# A nanobody against a bacterial nucleotidyltransferase

The target is a bacterial nucleotidyltransferase, possibly just one domain of it. The site is mostly helical, with one stretch running from Arg5 to Lys20 and another from Pro106 to Asn117.

Target sequence: MTARREAFAAAIARLSEVLKAPESDVSRDAAIQRFEFCFELAWKSIQERARDEGLDCQSPKACLRIAFKTSWIENEQGWLAMLEDRNRTSHTYDEDLAKAVFRRLPNYLPLLEALLNKLTP

Starting nanobody: QVQLVESGGGLVQAGGSLRLSCAASGFTLSDYSTWWYRQAPGKEREWVAAIHALTGEIWYADSVKGRFTISRDNAKNTVYLQMNSLKPEDTAVYYCNVLRVSPDLPARAYWGQGTQVTVSA

Predicted starting complex, target first:
């Protein structure tokens, strides 16, 4: 848990850094890759905590439902939108999609950081 | 020594306003994401507003958008929460929190003691 939490925090920091940069094809691609990694670490962190509390989830969506039911995360619709964006970017490359997801990433930062805050003692 | 001290809570009638303060000592607020959380009786703690350390972006929960305003005075090392158009459902203990999100340093969170806000009908 501690090692994954530190990786999650570092990933969020790296996403935040690239979002400060001017938008370009390079910074947008980097931001989306960093977002995908943040999301992976987020749901894996939820999975670990669920396991520690005797719960089980084997998919991002299942883990998000547990996290919402246990109040580890708020704004279920925001987290489900984040999952949808991660699935679309991982599955299909499309410039218009990439630009749309990039523009939403600042809205996802508070969700990711709030989860990190919840996991930090 | 790190310290966060909230003030400005109290009793107010619905429709009224309050301004909360969170004074930090022992560290520089701008190095941390600064959050306001609240906890109503019998409910889980939830965030309502934040200022992101790295991007300076300001975030609000949907339940308070348009009514609450977060701001920071770096010279006084203090974060404020202006609460307007208060409703009875805003009744809660309000907490100041800081979260360090860094690629190089461990995540750290600190919490204030909380200040009570009570909104009467």
């Amino acid at each position: 848990m501690t090692a994954r939490r530190e990786a999650f925090a570092a990933a969020i920091a790296r996403l935040s850094e690239v979002l400060k940069a001017p938008e370009s094809d390079v910074s947008r691609d980097a931001a989306i890759q960093r977002f995908e990694f943040c999301f992976e670490l987020a749901w894996k962190s939820i999975q670990e905590r669920a396991r520690d509390e005797g719960l089980d989830c084997q998919s991002p969506k299942a883990c998000l439902r547990i996290a919402f039911k246990t109040s580890w995360i708020e704004n279920e619709q925001g987290w489900l939108a984040m999952l949808e964006d991660r699935n679309r970017t991982s599955h299909t490359y499309d410039e218009d999609l990439a630009k749309a997801v990039f523009r939403r990433l600042p809205n996802y930062l508070p969700l990711l950081e709030a989860l990190l805050n919840k996991l930090t003692p | 020594q790190v310290q966060l001290v909230e003030s400005g809570g109290g009793l107010v009638q619905a429709g009224g306003s309050l301004r909360l303060s969170c004074a930090a000592s022992g560290f520089t607020l701008s190095d941390y994401s600064t959050w306001w959380y609240r906890q109503a009786p019998g409910k889980e703690r939830e965030w309502v507003a934040a200022i992101h350390a790295l991007t300076g972006e300001i975030w609000y929960a949907d339940s308070v958008k348009g009514r609450f305003t977060i701001s920071r005075d770096n010279a006084k090392n203090t974060v404020y929460l202006q609460m307007n158009s208060l409703k009875p459902e805003d009744t809660a203990v309000y907490y100041c929190n800081v979260l360090r999100v860094s690629p190089d340093l461990p995540a750290r969170a600190y919490w204030g003691q909380g200040t009570q806000v009570t909104v009467s009908a």

Small nonpolar side chains lie among charged and polar ones on this surface, and nearby loops contribute Ser71, Glu74 and Thr120. The nanobody meets it with its three binding loops, CDR1 to CDR3, and part of its framework. Numbering is sequential along each chain and follows no antibody scheme.

Every structure and every change in binding here comes from computation, not experiment. Each step makes one or more swaps in the parent, the best design so far, and is judged against it. Swapped residues always belong to the nanobody, and the residues they touch to the target.

## 1. A107V

Ala107 in CDR3 forms a backbone hydrogen bond with the target's Glu6. Changing it to valine is predicted to be helpful, and the variant becomes the parent. Val107 keeps that bond and also reaches Arg5, Ala9 and Leu116. Its extra methyl groups probably cover nonpolar surface that alanine leaves open.

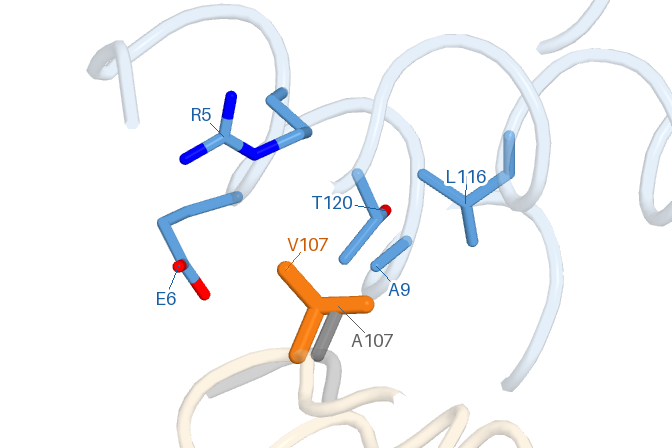
A107V beside the target's Arg5, Glu6, Ala9 and Leu116, with the old side chain gray, the new one orange and target residues blue. These views use one predicted model apiece and draw its polar contacts as dashes; a bond that most other predictions lack is treated as absent in the text.

## 2. W59R+V101F+P103V

Trp59 in CDR2 lies against the target's Leu109, Pro110 and Glu113. In CDR3, Val101 touches Ala9, Ile12, Ala13 and Leu116, while Pro103 touches Ala13. The combination is predicted to be very harmful, and no reliable binding arrangement emerges. Losing the broad aromatic ring or crowding position 101 could each be responsible.

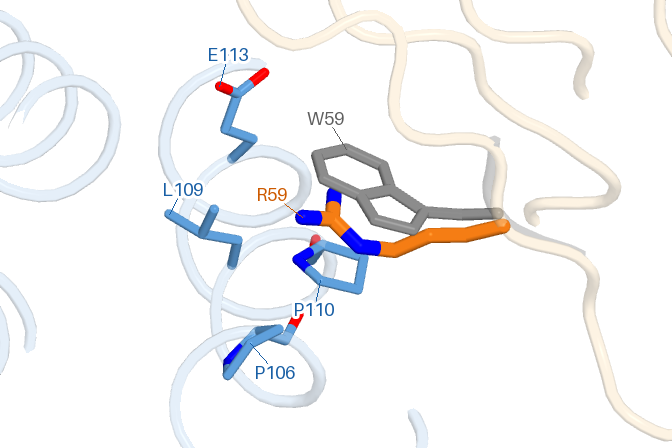
W59R, overlaid on the parent's pose, near the target's Leu109, Pro110 and Glu113.

## 3. V101I+S102R+P106K

Val101 occupies its nonpolar patch, Ser102 grazes the target's Ala9, Ala10 and Ala13, and Pro106 grazes Glu6. These CDR3 swaps are predicted to be severely harmful, leaving the complex undefined. Two long, charged side chains and a lost proline may disturb the loop, but their effects cannot be separated.

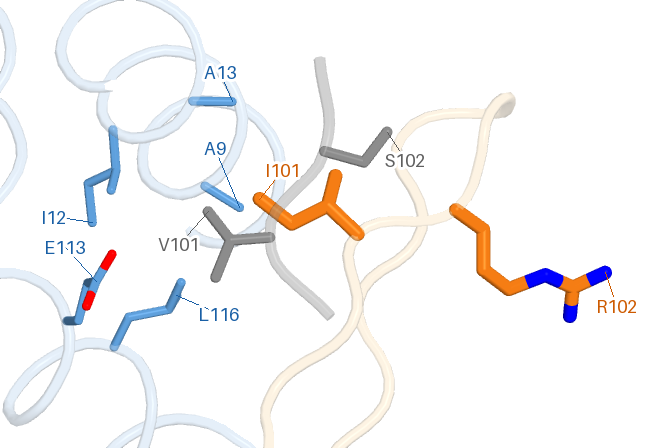
V101I and S102R beside the target's Ala9, Ile12, Ala13 and Leu116.

## 4. L105F

Leu105 in CDR3 makes only glancing contact with the target's Glu6. Phenylalanine here is predicted to be very harmful, with no trustworthy placement of the nanobody. So slight a contact does not explain the result; perhaps leucine supports the loop's own shape.

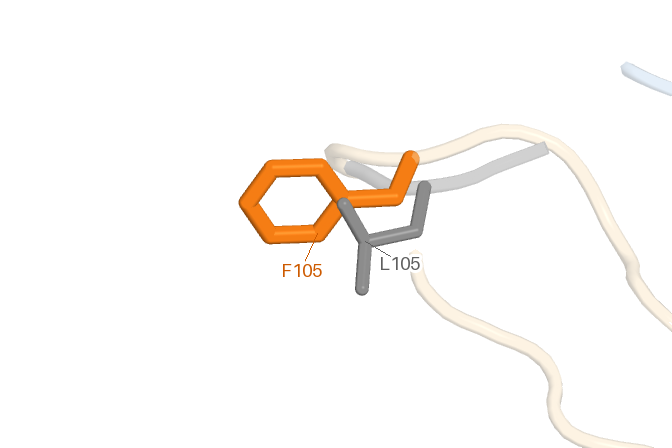
L105F, with no target residue close enough to be drawn.

## 5. L54F+T55L+L99P

In CDR2, Leu54 touches the target's Ala13 and Ser16 and forms a backbone hydrogen bond with Lys20, while Thr55 touches Ser16 and Lys20. Leu99 in CDR3 rests on Leu116 and Asn117. Together the swaps are predicted to be strongly harmful, and the binding mode becomes uncertain. Added bulk in CDR2 and a backbone-restricting proline are both plausible causes.

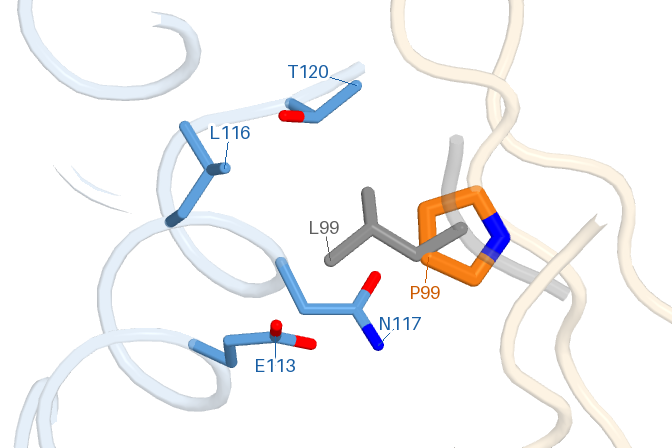
L99P, overlaid on the parent's pose, near the target's Leu116, Asn117 and Thr120.

## 6. L54I

Leu54, against the target's Ala13 and Ser16, now changes alone to its isomer. The swap is predicted to be helpful and is carried forward. Ile54 retains both contacts and adds Glu17, although the backbone bond to Lys20 is absent from this model. Branching closer to the backbone may fit this helix face better.

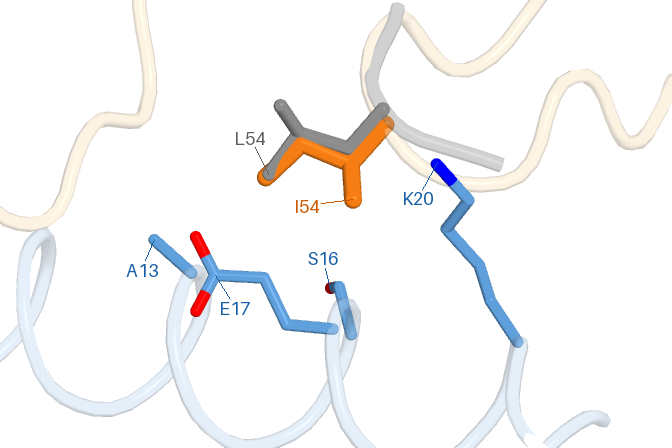
L54I beside the target's Ala13, Ser16, Glu17 and Lys20.

## 7. S33K+P103A+V107A

Ser33 in CDR1 hydrogen-bonds to the target's Glu113, Pro103 touches Ala13, and Val107 meets Arg5, Glu6, Ala9 and Leu116. The set is predicted to be very harmful and yields no dependable complex. Undoing the first step probably contributes, and lysine, despite its complementary charge, may be too long for serine's place.

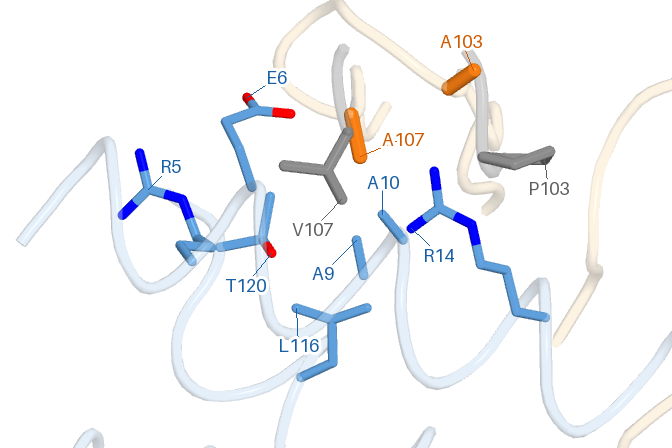
V107A and P103A, overlaid on the parent's pose, near the target's Arg5, Glu6, Ala9 and Ala10.

## 8. A109K

Ala109 in CDR3 touches the target's Thr120. Lysine is predicted to be harmless but no real improvement, so the parent stays. Lys109 keeps the contact and hydrogen-bonds to the backbone of Asn117 and Thr120. Such bonds may only repay the cost of ordering a flexible side chain and displacing its water.

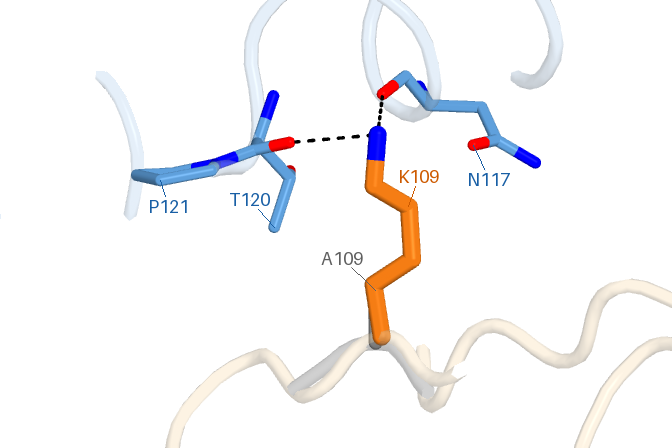
A109K beside the target's Asn117, Thr120 and Pro121.

## 9. W59L

Trp59 spans the target's Leu109, Pro110 and Glu113. Its replacement by leucine is predicted to be very harmful. Leu59 reaches only Pro110, and elsewhere the nanobody's Thr55 loses Lys20 and its Val101 loses Leu116. Being hydrophobic is apparently not enough: this patch seems to need the ring's breadth.

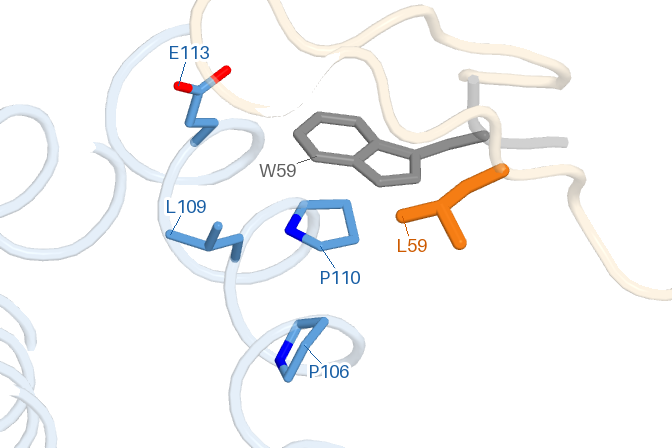
W59L beside the target's Leu109, Pro110 and Glu113.

## 10. P106V

The nanobody's Pro106 only brushes the target's Glu6. Valine at this position is predicted to be severely harmful, and the nanobody cannot be placed with confidence. The contacts offer little explanation, but proline's ring may hold CDR3 in its binding shape.

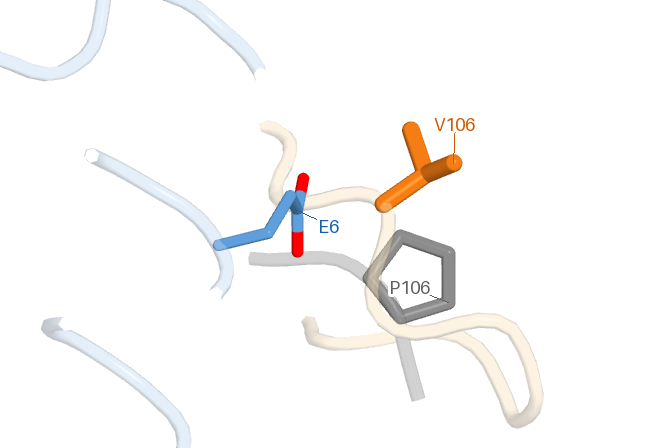
P106V, overlaid on the parent's pose, near the target's Glu6.

## 11. W59I+L99P+S102A

Trp59 covers the target's Leu109, Pro110 and Glu113, Leu99 touches Leu116, Asn117 and Thr120, and Ser102 skims Ala9, Ala10 and Ala13. This trio is predicted to be strongly harmful, with no convincing binding mode. Step 9 makes the lost tryptophan a likely contributor, though the other swaps may matter too.

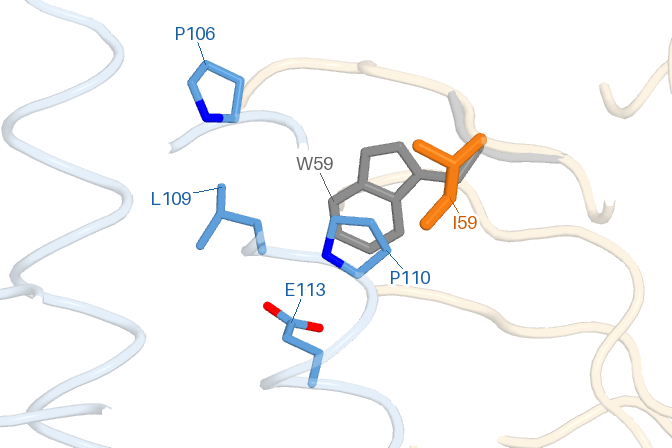
W59I, overlaid on the parent's pose, near the target's Leu109, Pro110 and Glu113.

## 12. H52N

His52 in CDR2 lies against the target's Glu113 and hydrogen-bonds to it. Asparagine is predicted to be harmless, roughly matching the parent, which is retained. Asn52 keeps the bond but loses the close packing, suggesting that the histidine ring adds little.

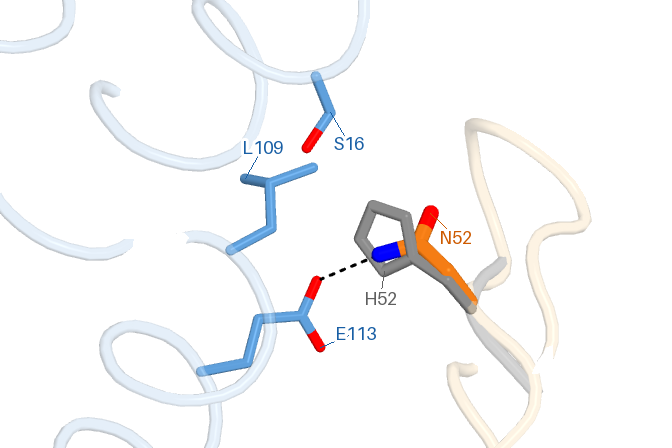
H52N beside the target's Ser16, Leu109 and Glu113.

## 13. V101K+S102T+R108N

Val101 sits on the target's Ala9, Ile12, Ala13 and Leu116. Ser102 lightly touches the alanines nearby, and Arg108, also in CDR3, brushes Thr120. The swaps are predicted to be very harmful, and the complex is left unresolved. A charge on the nonpolar patch is a reasonable suspect, though it is not tested alone.

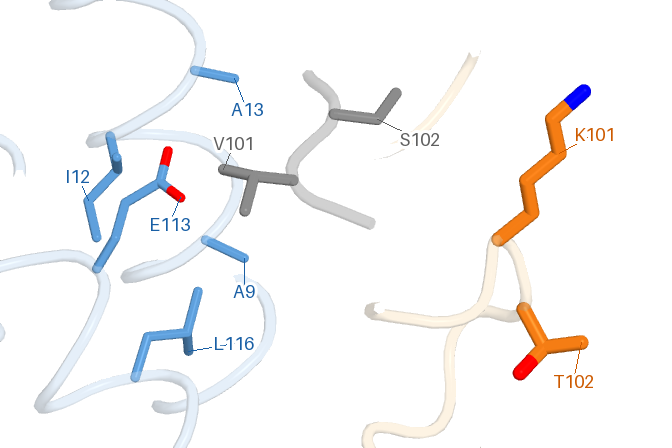
V101K and S102T, overlaid on the parent's pose, near the target's Ala9, Ile12, Ala13 and Leu116.

## 14. H52P+I58P+A109K

His52 bonds to the target's Glu113, Ile58 in CDR2 has no lasting target contact, and Ala109 touches Thr120. The combination is predicted to be helpful, and all three swaps enter the parent.

Pro52 hardly reaches Glu113, and Pro58 stays off the target. Lys109 repeats its backbone bonds and adds another hydrogen bond to Asn117. The nanobody's Val101 and Val107 both leave Leu116, gaining Glu113 and Thr120 respectively. Since A109K alone makes little difference, the prolines probably contribute, perhaps by stiffening CDR2, but no single swap can be credited.

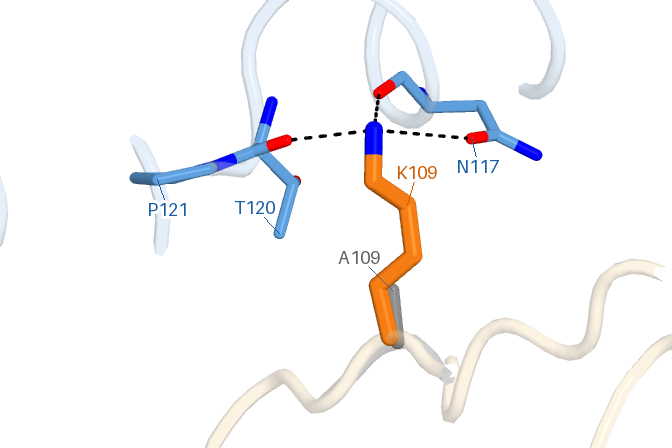
A109K beside the target's Asn117, Thr120 and Pro121.

## 15. V101A+S102D+P106A

Val101 now touches the target's Ile12, Ala13 and Glu113, while Ser102 and Pro106 remain marginal contacts. These changes are predicted to be very harmful. Ala101 meets Ala9, Ile12 and Ala13, Asp102 still only grazes the surface, and Ala106 has no stable contact. The nanobody's Ile54 also loses Ala13 and Glu17. A looser CDR3 may shift the whole interface, consistent with step 10.

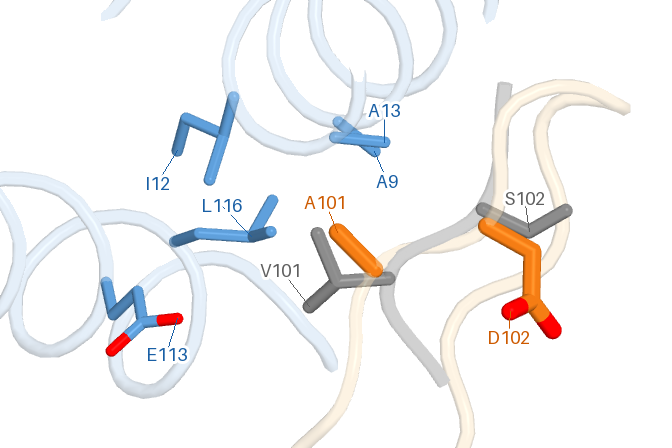
V101A and S102D beside the target's Ala9, Ile12, Ala13 and Glu113.

## 16. P52R

Pro52 sits at the edge of contact with the target's Glu113. Arginine is predicted to be harmful. It forms a salt bridge with Glu113 and a hydrogen bond to Ser16, yet the nanobody's Ile54 loses Ala13 and Ser16, and its Trp47 trades Pro110 for Ala114. Accommodating the long side chain may cost more than the new bonds return.

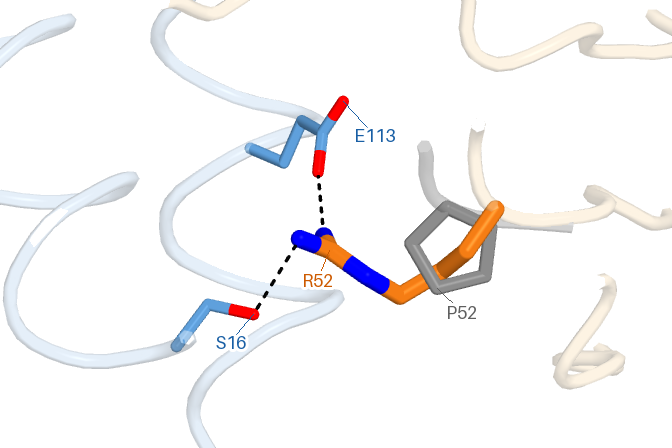
P52R beside the target's Ser16 and Glu113.

## 17. L99F+V101Y+P103Y

Leu99 rests on the target's Leu116, Asn117 and Thr120, Val101 on Ile12, Ala13 and Glu113, and Pro103 on Ala13. Making all three aromatic is predicted to be strongly harmful. Phe99 keeps its partners, and Tyr101 adds Ala9, Leu116 and a hydrogen bond to Glu113, but Tyr103 only skims the helix. The nanobody's Trp47, Ile54 and Val107 each lose an interaction, so the rings may be wedging the surfaces apart.

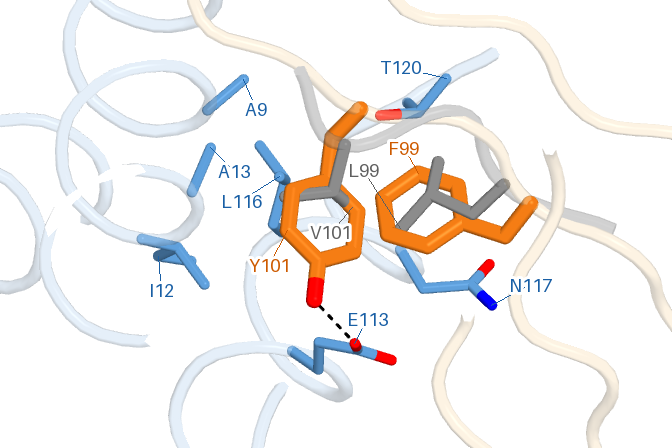
V101Y and L99F beside the target's Ile12, Ala13, Glu113, Leu116 and Asn117.

## 18. V101P

Val101 links the target's two helical stretches through Ile12, Ala13 and Glu113. Proline is predicted to be very harmful. Pro101 touches only Ala9, while the nanobody's Val107 loses Arg5 and its Ile54 loses a backbone bond to Lys20 that the current parent makes. Proline probably bends the loop away from the patch that valine fills.

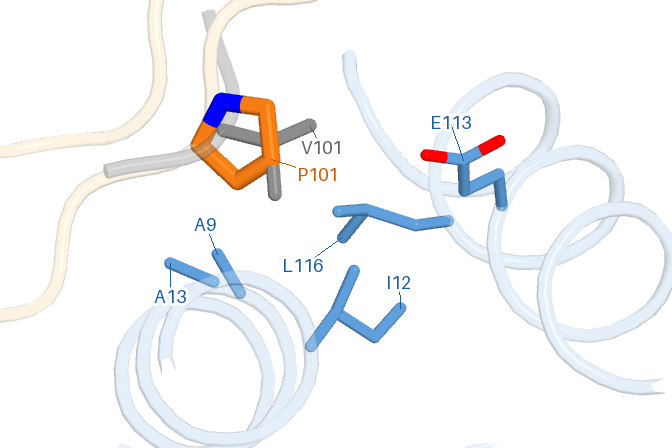
V101P beside the target's Ala9, Ile12, Ala13 and Glu113.

## What the predictions favor

The best design comes from step 14 and carries H52P+L54I+I58P+A107V+A109K. It is predicted to bind far better than the start, with a confidently modelled interface.

Final nanobody: QVQLVESGGGLVQAGGSLRLSCAASGFTLSDYSTWWYRQAPGKEREWVAAIPAITGEPWYADSVKGRFTISRDNAKNTVYLQMNSLKPEDTAVYYCNVLRVSPDLPVRKYWGQGTQVTVSA

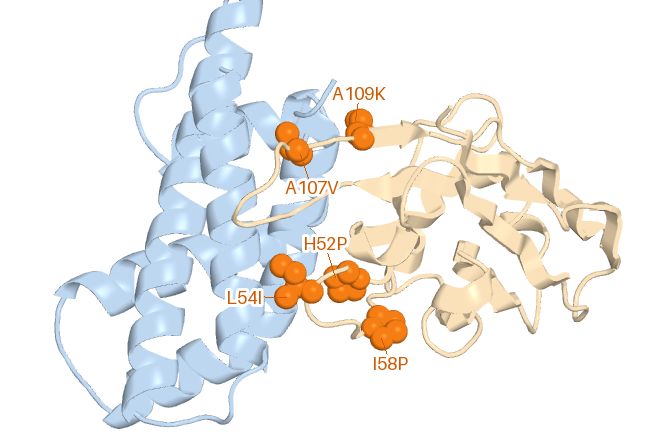
The final complex, with the target pale blue, the nanobody pale orange and side chains that differ from the start as orange spheres.

The predictions favor compact, branched nonpolar side chains along the target's Arg5 to Lys20 helix: valine at nanobody positions 107 and 101, and isoleucine at 54. On the other helix, they favor the broad ring of the nanobody's Trp59 over the target's Leu109, Pro110 and Glu113.

The nanobody's Trp35 and Leu99 add packing, its Ser33 bonds to the target's Glu113, and its Tyr37 and Asn97 bond to Asn117, though none is tested alone. Lysine at 109 and prolines at 52 and 58 are favored as a group.

The changes to avoid are shrinking Trp59, putting proline at 101 or arginine at 52, and loading CDR3 with aromatic rings. The nanobody's Leu105 and Pro106 are also best kept, despite their slight contact. On this target, the models appear to reward close fit and a preserved loop shape more than extra polar bonds.